Side-chain replacements in a minibinder against a MIP18 family-like domain-containing protein

The starting design is a 69-residue minibinder that lays two helices against a surface, made mostly of loops, on a MIP18 family-like domain-containing protein. All structures and binding effects described here are computed rather than measured.

Target sequence: MNISTNNPDMGAIATEALKQVIDPEIGLNIVDLGLVYRIDFLEEERQIVLEMTLTTQFCPMGEAITNSARESLQETFGDYTTEINLVFEPRWGHHLITEEGNMFLNS

Starting design: DNNMPTSDVEFLFRIEQQNHRKYAARRAELRRDGGGAPAARAEIAQINTDRAAQRETIARLDRMLRARQ

Modelled complex:
């Protein structure tokens, strides 16, 4: 699991906030599930750009997940707006699940 | 979705079915403990929504696996 960011310190804080966001079909947070690809902080715009994916293009809970991610980041970074870029390249695969995520899913 | 490796489809199919069963078990627990209370009713409603999404996804994954047989 390797989340790209232009600001490592703020990126780490954002990553922890996103661990509160659960994919309700899988039951695992979106960071450990490997859905978060990139978190950038645009200081001039006071904007966070979150690049993330879903396990399939036709995930029925996609809107709920992205809304929860937006809410989590806005609570953590109250002076930033959040833009979510939902992408499907690279395609998600279960190899992106973290060791911690796999331990959780196999428990 | 036709390009998803079969191993990923199989993984998701297993996990979705597992969660479908877990969610049903939690719903049954809430109903035994007085599922008429507002908090319990809200949680049951959320479970029903999530299980509907799970059923849709399970059906789609099943079709994908059959197409690869």
């Amino acid at each position: 699991m390797n989340i790209s960011t232009n600001n490592p310190d703020m990126g780490a804080i954002a990553t922890e906030a996103l661990k509160q966001v659960i994919d309700p079909e899988i039951g695992l947070n979106i960071v450990d599930l490997g859905l978060v690809y990139r978190i950038d902080f645009l200081e001039e715009e006071r904007q966070i750009v979150l690049e993330m994916t879903l396990t399939t293009q036709f995930c029925p809970m996609g809107e709920a997940i992205t809304n929860s991610a937006r809410e989590s980041l806005q609570e953590t970074f109250g002076d930033y707006t959040t833009e979510i870029n939902l992408v499907f390249e690279p395609r998600w695969g279960h190899h992106l699940i973290t060791e911690e995520g796999n331990m959780f899913l196999n428990s | 979705d036709n390009n998803m490796p079969t191993s990923d489809v199989e993984f998701l199919f297993r996990i979705e079915q597992q969660n479908h069963r877990k969610y049903a078990a939690r719903r049954a627990e809430l109903r035994r403990d007085g599922g008429g209370a507002p908090a319990a009713r809200a949680e049951i409603a959320q479970i029903n929504t999530d299980r509907a999404a799970q059923r849709e996804t399970i059906a789609r994954l099943d079709r994908m696996l059959r197409a690869r047989q």

Binder helix 1 runs from D8, beside target G93 and H94, to Y23, beside target P24. Binder helix 2 covers target E25, F58, P60 and M61. Each candidate is compared with the reference, the best design up to that point. Below, residues belong to the binder unless marked as the target's.

The first candidate is D8P+E56K+R60K. D8 lies against target G93 and hydrogen-bonds to target H94, including its backbone, while E56 and R60 rest on target P60 and F58, respectively. Predicted binding is much weaker, and no reliable complex emerges. Proline cannot reproduce aspartate's hydrogen bonds and may distort helix 1, although the three replacements are not tested separately.

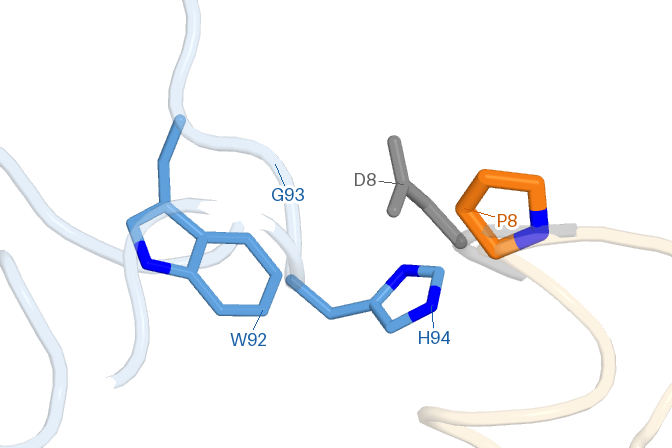
D8P overlaid on the reference pose near target W92, G93 and H94, with the old side chain gray, the new one orange and target residues blue. In every panel, a dashed line is a polar contact in that particular model; some don't hold up in repeat predictions, and the text doesn't count them.

In M4Q+F11S+D50V, the outgoing M4, in the N-terminal loop, touches target T56. F11 lies against target H94 and I97, and D50, in helix 2, grazes target P24 and M61. The result is far weaker predicted binding, again without a dependable pose. Exchanging a large hydrophobic ring for a small polar serine is a plausible cause, but the other replacements may contribute.

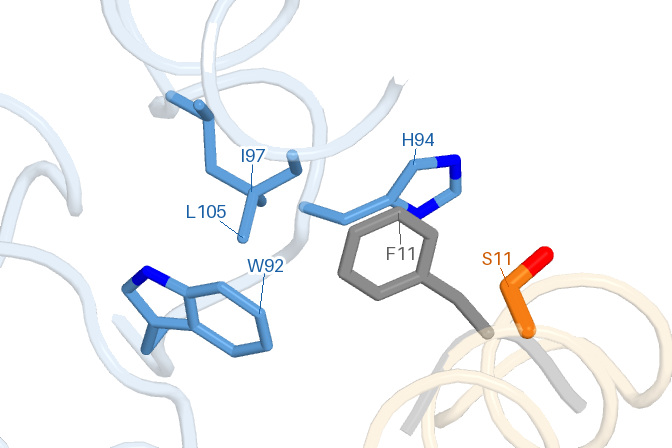
F11S overlaid on the reference pose, with target W92, H94, I97 and L105.

Q54Y replaces a helix 2 glutamine that sits against target E25. Predicted binding is weaker. Tyrosine still reaches that glutamate, but Y23 loses its hydrogen bond to the target P24 backbone, and A53 separates from target P60 and M61. The rigid ring seems to shift the binder's seating.

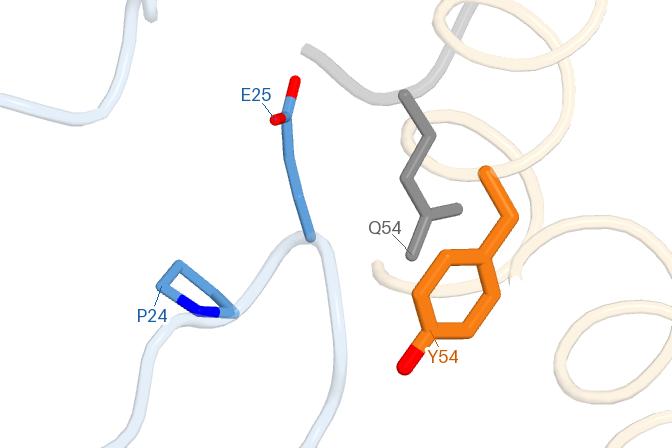
Q54Y beside target P24 and E25.

M4Q+Q18K+Q54H alters the contacts of M4 with target T56 and Q54 with target E25, along with Q18, which skims target L105 from helix 1. This combination also gives weaker predicted binding. Q4 hydrogen-bonds to the target T55 backbone and touches target R91, and K18 bonds to the backbone of target L105 and S107. H54 stays against target E25, yet Y23 and A53 lose the same contacts as with Q54Y, suggesting that a ring at 54 costs more than the new bonds return.

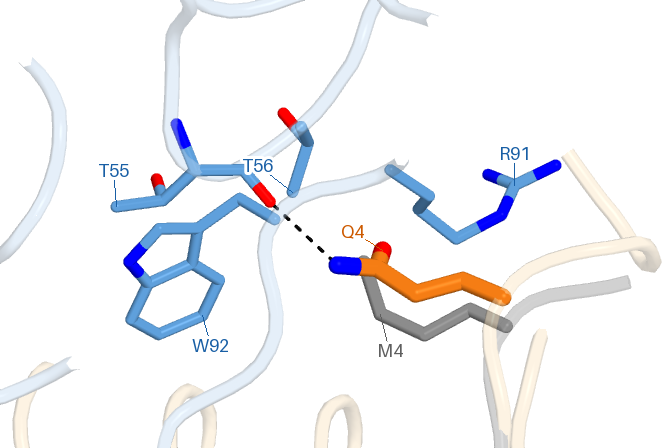
M4Q among target T55, T56, R91 and W92.

E16H changes a helix 1 glutamate that lies against target E25, a residue of the same charge. Predicted binding becomes much stronger, and this candidate is the new reference. H16 contacts target E25 and I26, and Q54 gains a hydrogen bond to the target E25 backbone. Removing the repulsion between carboxylates probably lets both helices settle around this loop.

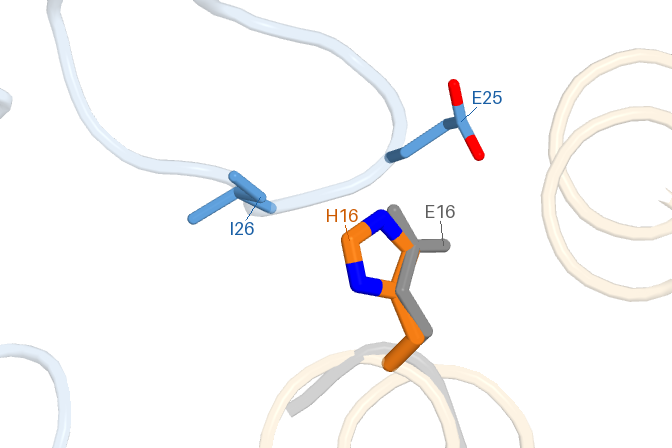
E16H next to target E25 and I26.

A53W replaces a helix 2 alanine nestled among target E25, P60 and M61. With tryptophan there, predicted binding is far weaker. The indole touches target P60 and M61 but not target E25. It is probably too bulky for a place where the helix approaches the target closely.

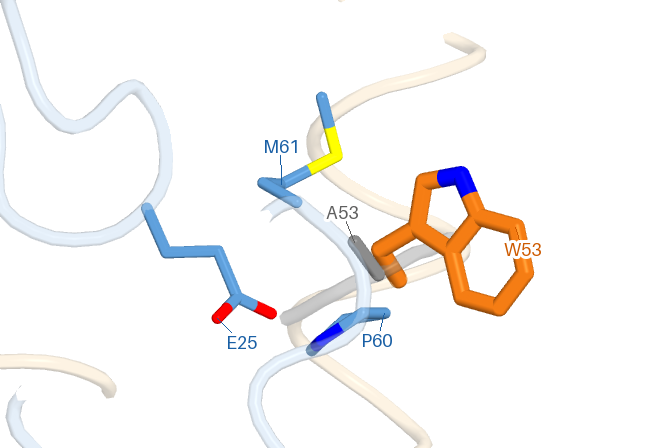
A53W with target E25, P60 and M61.

D8T+L12T+R60M involves the hydrogen bonds from D8 to target H94, the contact of L12 with target T55 and W92, and that of R60 with target F58. Predicted binding weakens sharply, leaving no trustworthy pose. Threonine lacks aspartate's charge and leucine's hydrophobic reach, and it favors helices less than leucine does. Either threonine could loosen helix 1, though an effect of R60M cannot be excluded.

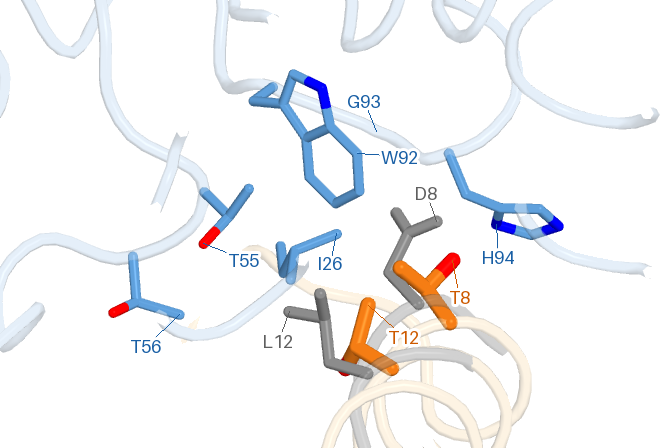
D8T and L12T overlaid on the reference pose, with target I26, T55, T56, W92, G93 and H94.

The next candidate is F11L+Y23L+D50I. In the reference, F11 contacts target W92, H94 and I97, Y23 hydrogen-bonds to the target P24 backbone, and D50 brushes target P24, E25 and M61. Predicted binding is stronger, so all three replacements join E16H in the reference.

L11 keeps only target H94 and L23 hardly reaches target P24, whereas I50 fits against target P24 and M61. D8 lies more closely against target H94, and N19 trades a hydrogen bond to the target I26 backbone for one to that of target P24. Placing a hydrophobic residue at 50, and removing another acid near target E25, is a reasonable explanation, but no candidate isolates it.

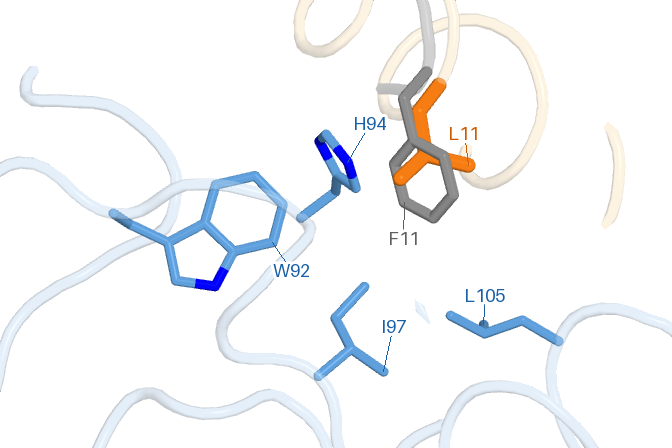
F11L near target W92, H94, I97 and L105.

In P5D+Q54R+T57L, the loop proline being replaced only grazes target R91, while Q54 hydrogen-bonds to the backbone of target E25 and T57 also bonds to that residue. Much weaker binding is predicted. D5 has no lasting target contact, R54 forms a salt bridge with target E25 and bonds to the backbone there and at target P24, and L57 lies against target F58. The loss of the T57 hydrogen bond may matter, as may the lost backbone bonds from Q18 to target L105 and from N19 to target P24. The salt bridge does not rescue the combination.

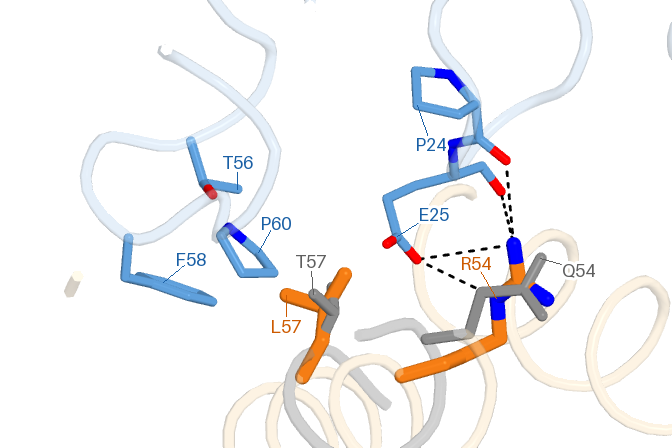
Q54R and T57L with target P24, E25, T56, F58 and P60.

H16R+E56N+R60K changes the residues touching target E25 and I26 (H16), target P60 (E56) and target F58 (R60). Predicted binding is about the same, and the reference stays. R16 makes a salt bridge with target E25, hydrogen-bonds to target T55 and keeps the contact with target I26. N56 makes no steady contact, while K60, T57 and L61 all meet target F58. Gains and losses may cancel, or the main benefit at 16 may have come already from removing the acid.

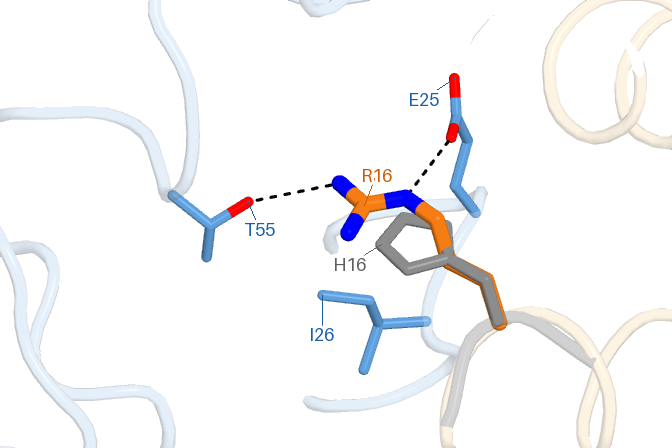
H16R among target E25, I26 and T55.

S7D+L23F+A53V replaces two helix 1 residues that lightly touch target H94 and P24, respectively, and the alanine among target E25, P60 and M61. Here predicted binding is weaker. D7 has no stable contact, F23 only skims target P24 and E25, and V53 keeps alanine's partners. Meanwhile, Q18 and N19 lose their backbone bonds to target L105 and P24. Branched valine may nudge the helices out of place, but the contacts do not single out a cause.

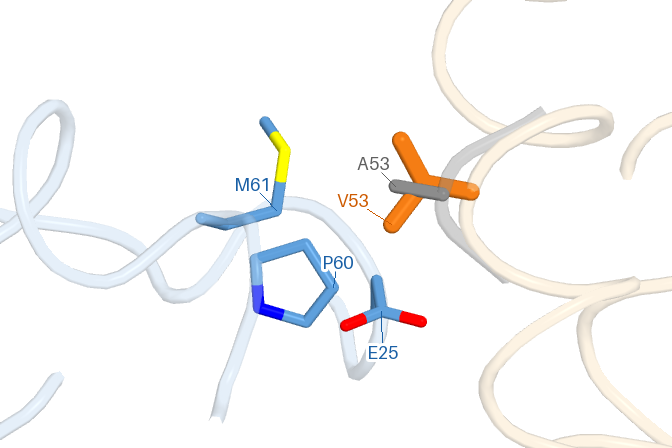
A53V against target E25, P60 and M61.

E56Q removes the charge from a helix 2 residue resting on target P60. Predicted binding is essentially unchanged, and the replacement is not kept. Q56 touches target F58 as well as P60, which suggests that this contact does not depend on a negative charge.

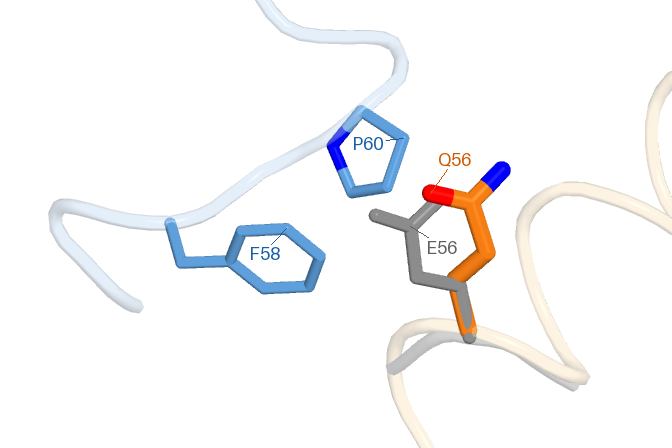
E56Q beside target F58 and P60.

M4I concerns the loop methionine, which now only brushes target T55, T56 and R91. The reference stands, with similar predicted binding for the candidate. I4 makes equally light contact with target T56 and R91, consistent with a peripheral position.

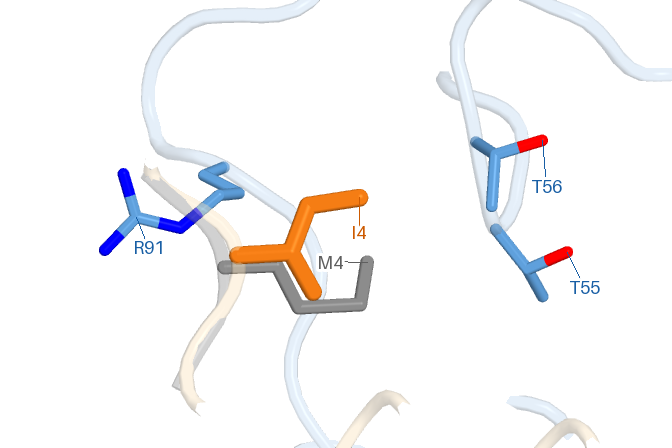
M4I near target T55, T56 and R91.

P5K replaces the neighboring proline, which grazes target R91. Predicted binding hardly moves, and proline stays. K5 finds no steady partner. The N3 backbone bonds to target R91 and M4 meets target T56, but Q18 loses its bond to target L105, so these small shifts may offset one another.

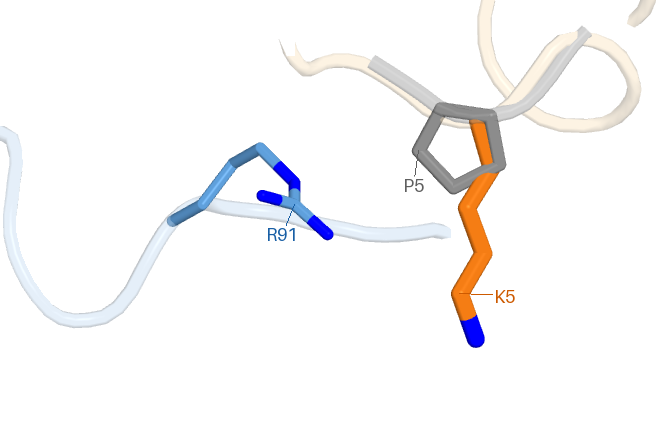
P5K near target R91.

D1E lengthens the N-terminal residue, which just reaches target F58. No clear change in predicted binding follows, and aspartate is retained. E1 lies against target T56 and hydrogen-bonds to the target Q57 backbone. Contacts from a presumably mobile chain end may be worth little.

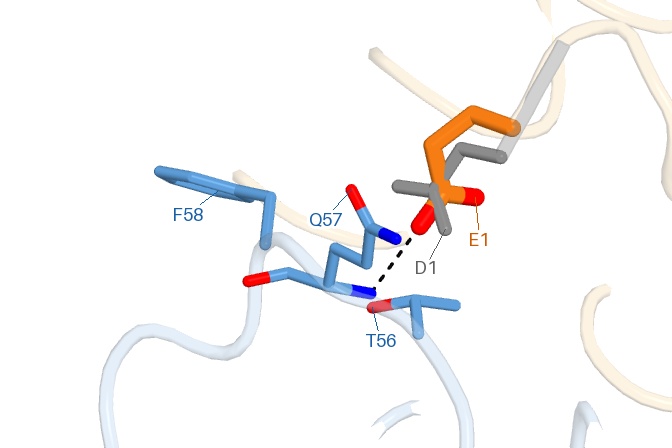
D1E with target T56, Q57 and F58.

D1S+A25R+A53Q changes D1, at the edge of target F58; A25, a helix 1 residue with no regular target contact; and A53, among target E25, P60 and M61. Predicted binding is comparable, and none is adopted. S1 and R25 have no steady partners. Q53 contacts target P60 and M61, I50 loses target M61, and L61 gains target F58. Flexible glutamine may find room that tryptophan cannot, so size alone is unlikely to govern position 53.

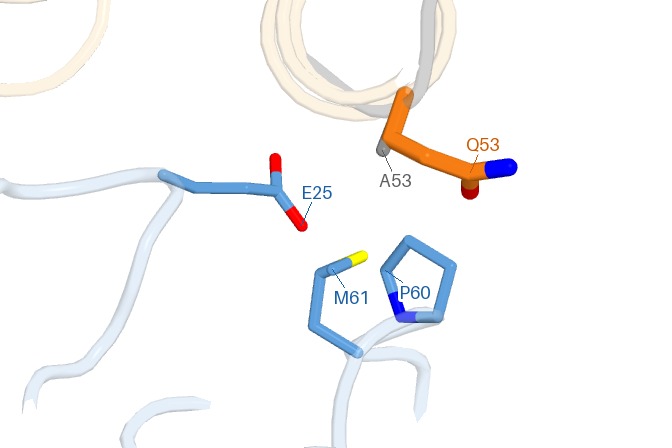
A53Q beside target E25, P60 and M61.

N19F replaces a helix 1 asparagine that hydrogen-bonds to the backbone of target P24 and E25 and touches target E25 and I26. Predicted binding remains about level, leaving the reference in place. F19 spreads over target E25, I26 and G27, and L61 meets target F58. The ring's packing apparently makes up for the lost hydrogen bonds.

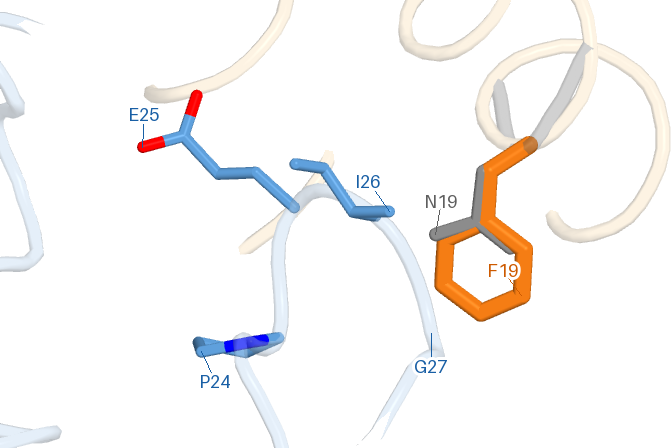
N19F with target P24, E25, I26 and G27.

The best design overall carries F11L+E16H+Y23L+D50I. Its interface is modelled with confidence, and its predicted binding is much stronger than that of the starting design.

Final design: DNNMPTSDVELLFRIHQQNHRKLAARRAELRRDGGGAPAARAEIAQINTIRAAQRETIARLDRMLRARQ

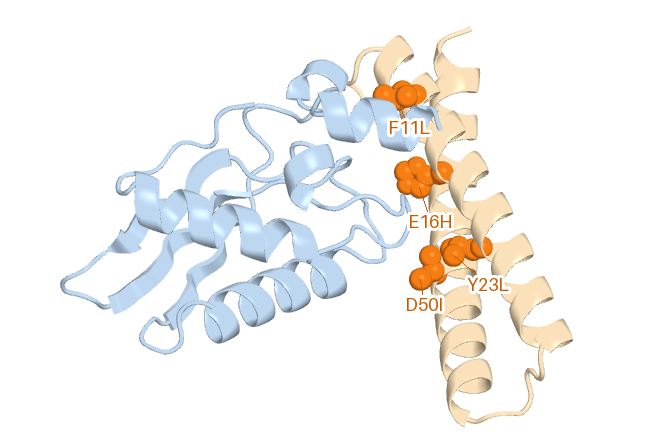
The final complex, with the target pale blue, the binder pale orange and side chains that differ from the start as orange spheres.

The predictions favor a binder that surrounds target E25 without placing an acid against it. The clearest preference is at 16, where histidine far outperforms glutamate and arginine is tolerated in combination. Glutamine at 54 and threonine at 57 supply hydrogen bonds to the same glutamate, while position 19 accepts either asparagine for backbone bonding or phenylalanine for packing.

Around this center, the favored design places hydrophobic side chains at 11 against target H94, at 12 against target T55 and W92, at 15 against target I26 and L105, and at 50 against target P24 and M61. It keeps D8 bonded to target H94, alanine at 53 near target P60, and a long side chain at 60 over target F58. Support for 8, 11, 12, 50, 57 and 60 comes from combined replacements, and position 15 is untested.

The predictions argue against glutamate at 16, tryptophan at 53 and a ring at 54, and less directly against losing D8 or putting small polar residues at 11 and 12. Extra contacts from the N-terminal loop bring no clear predicted gain.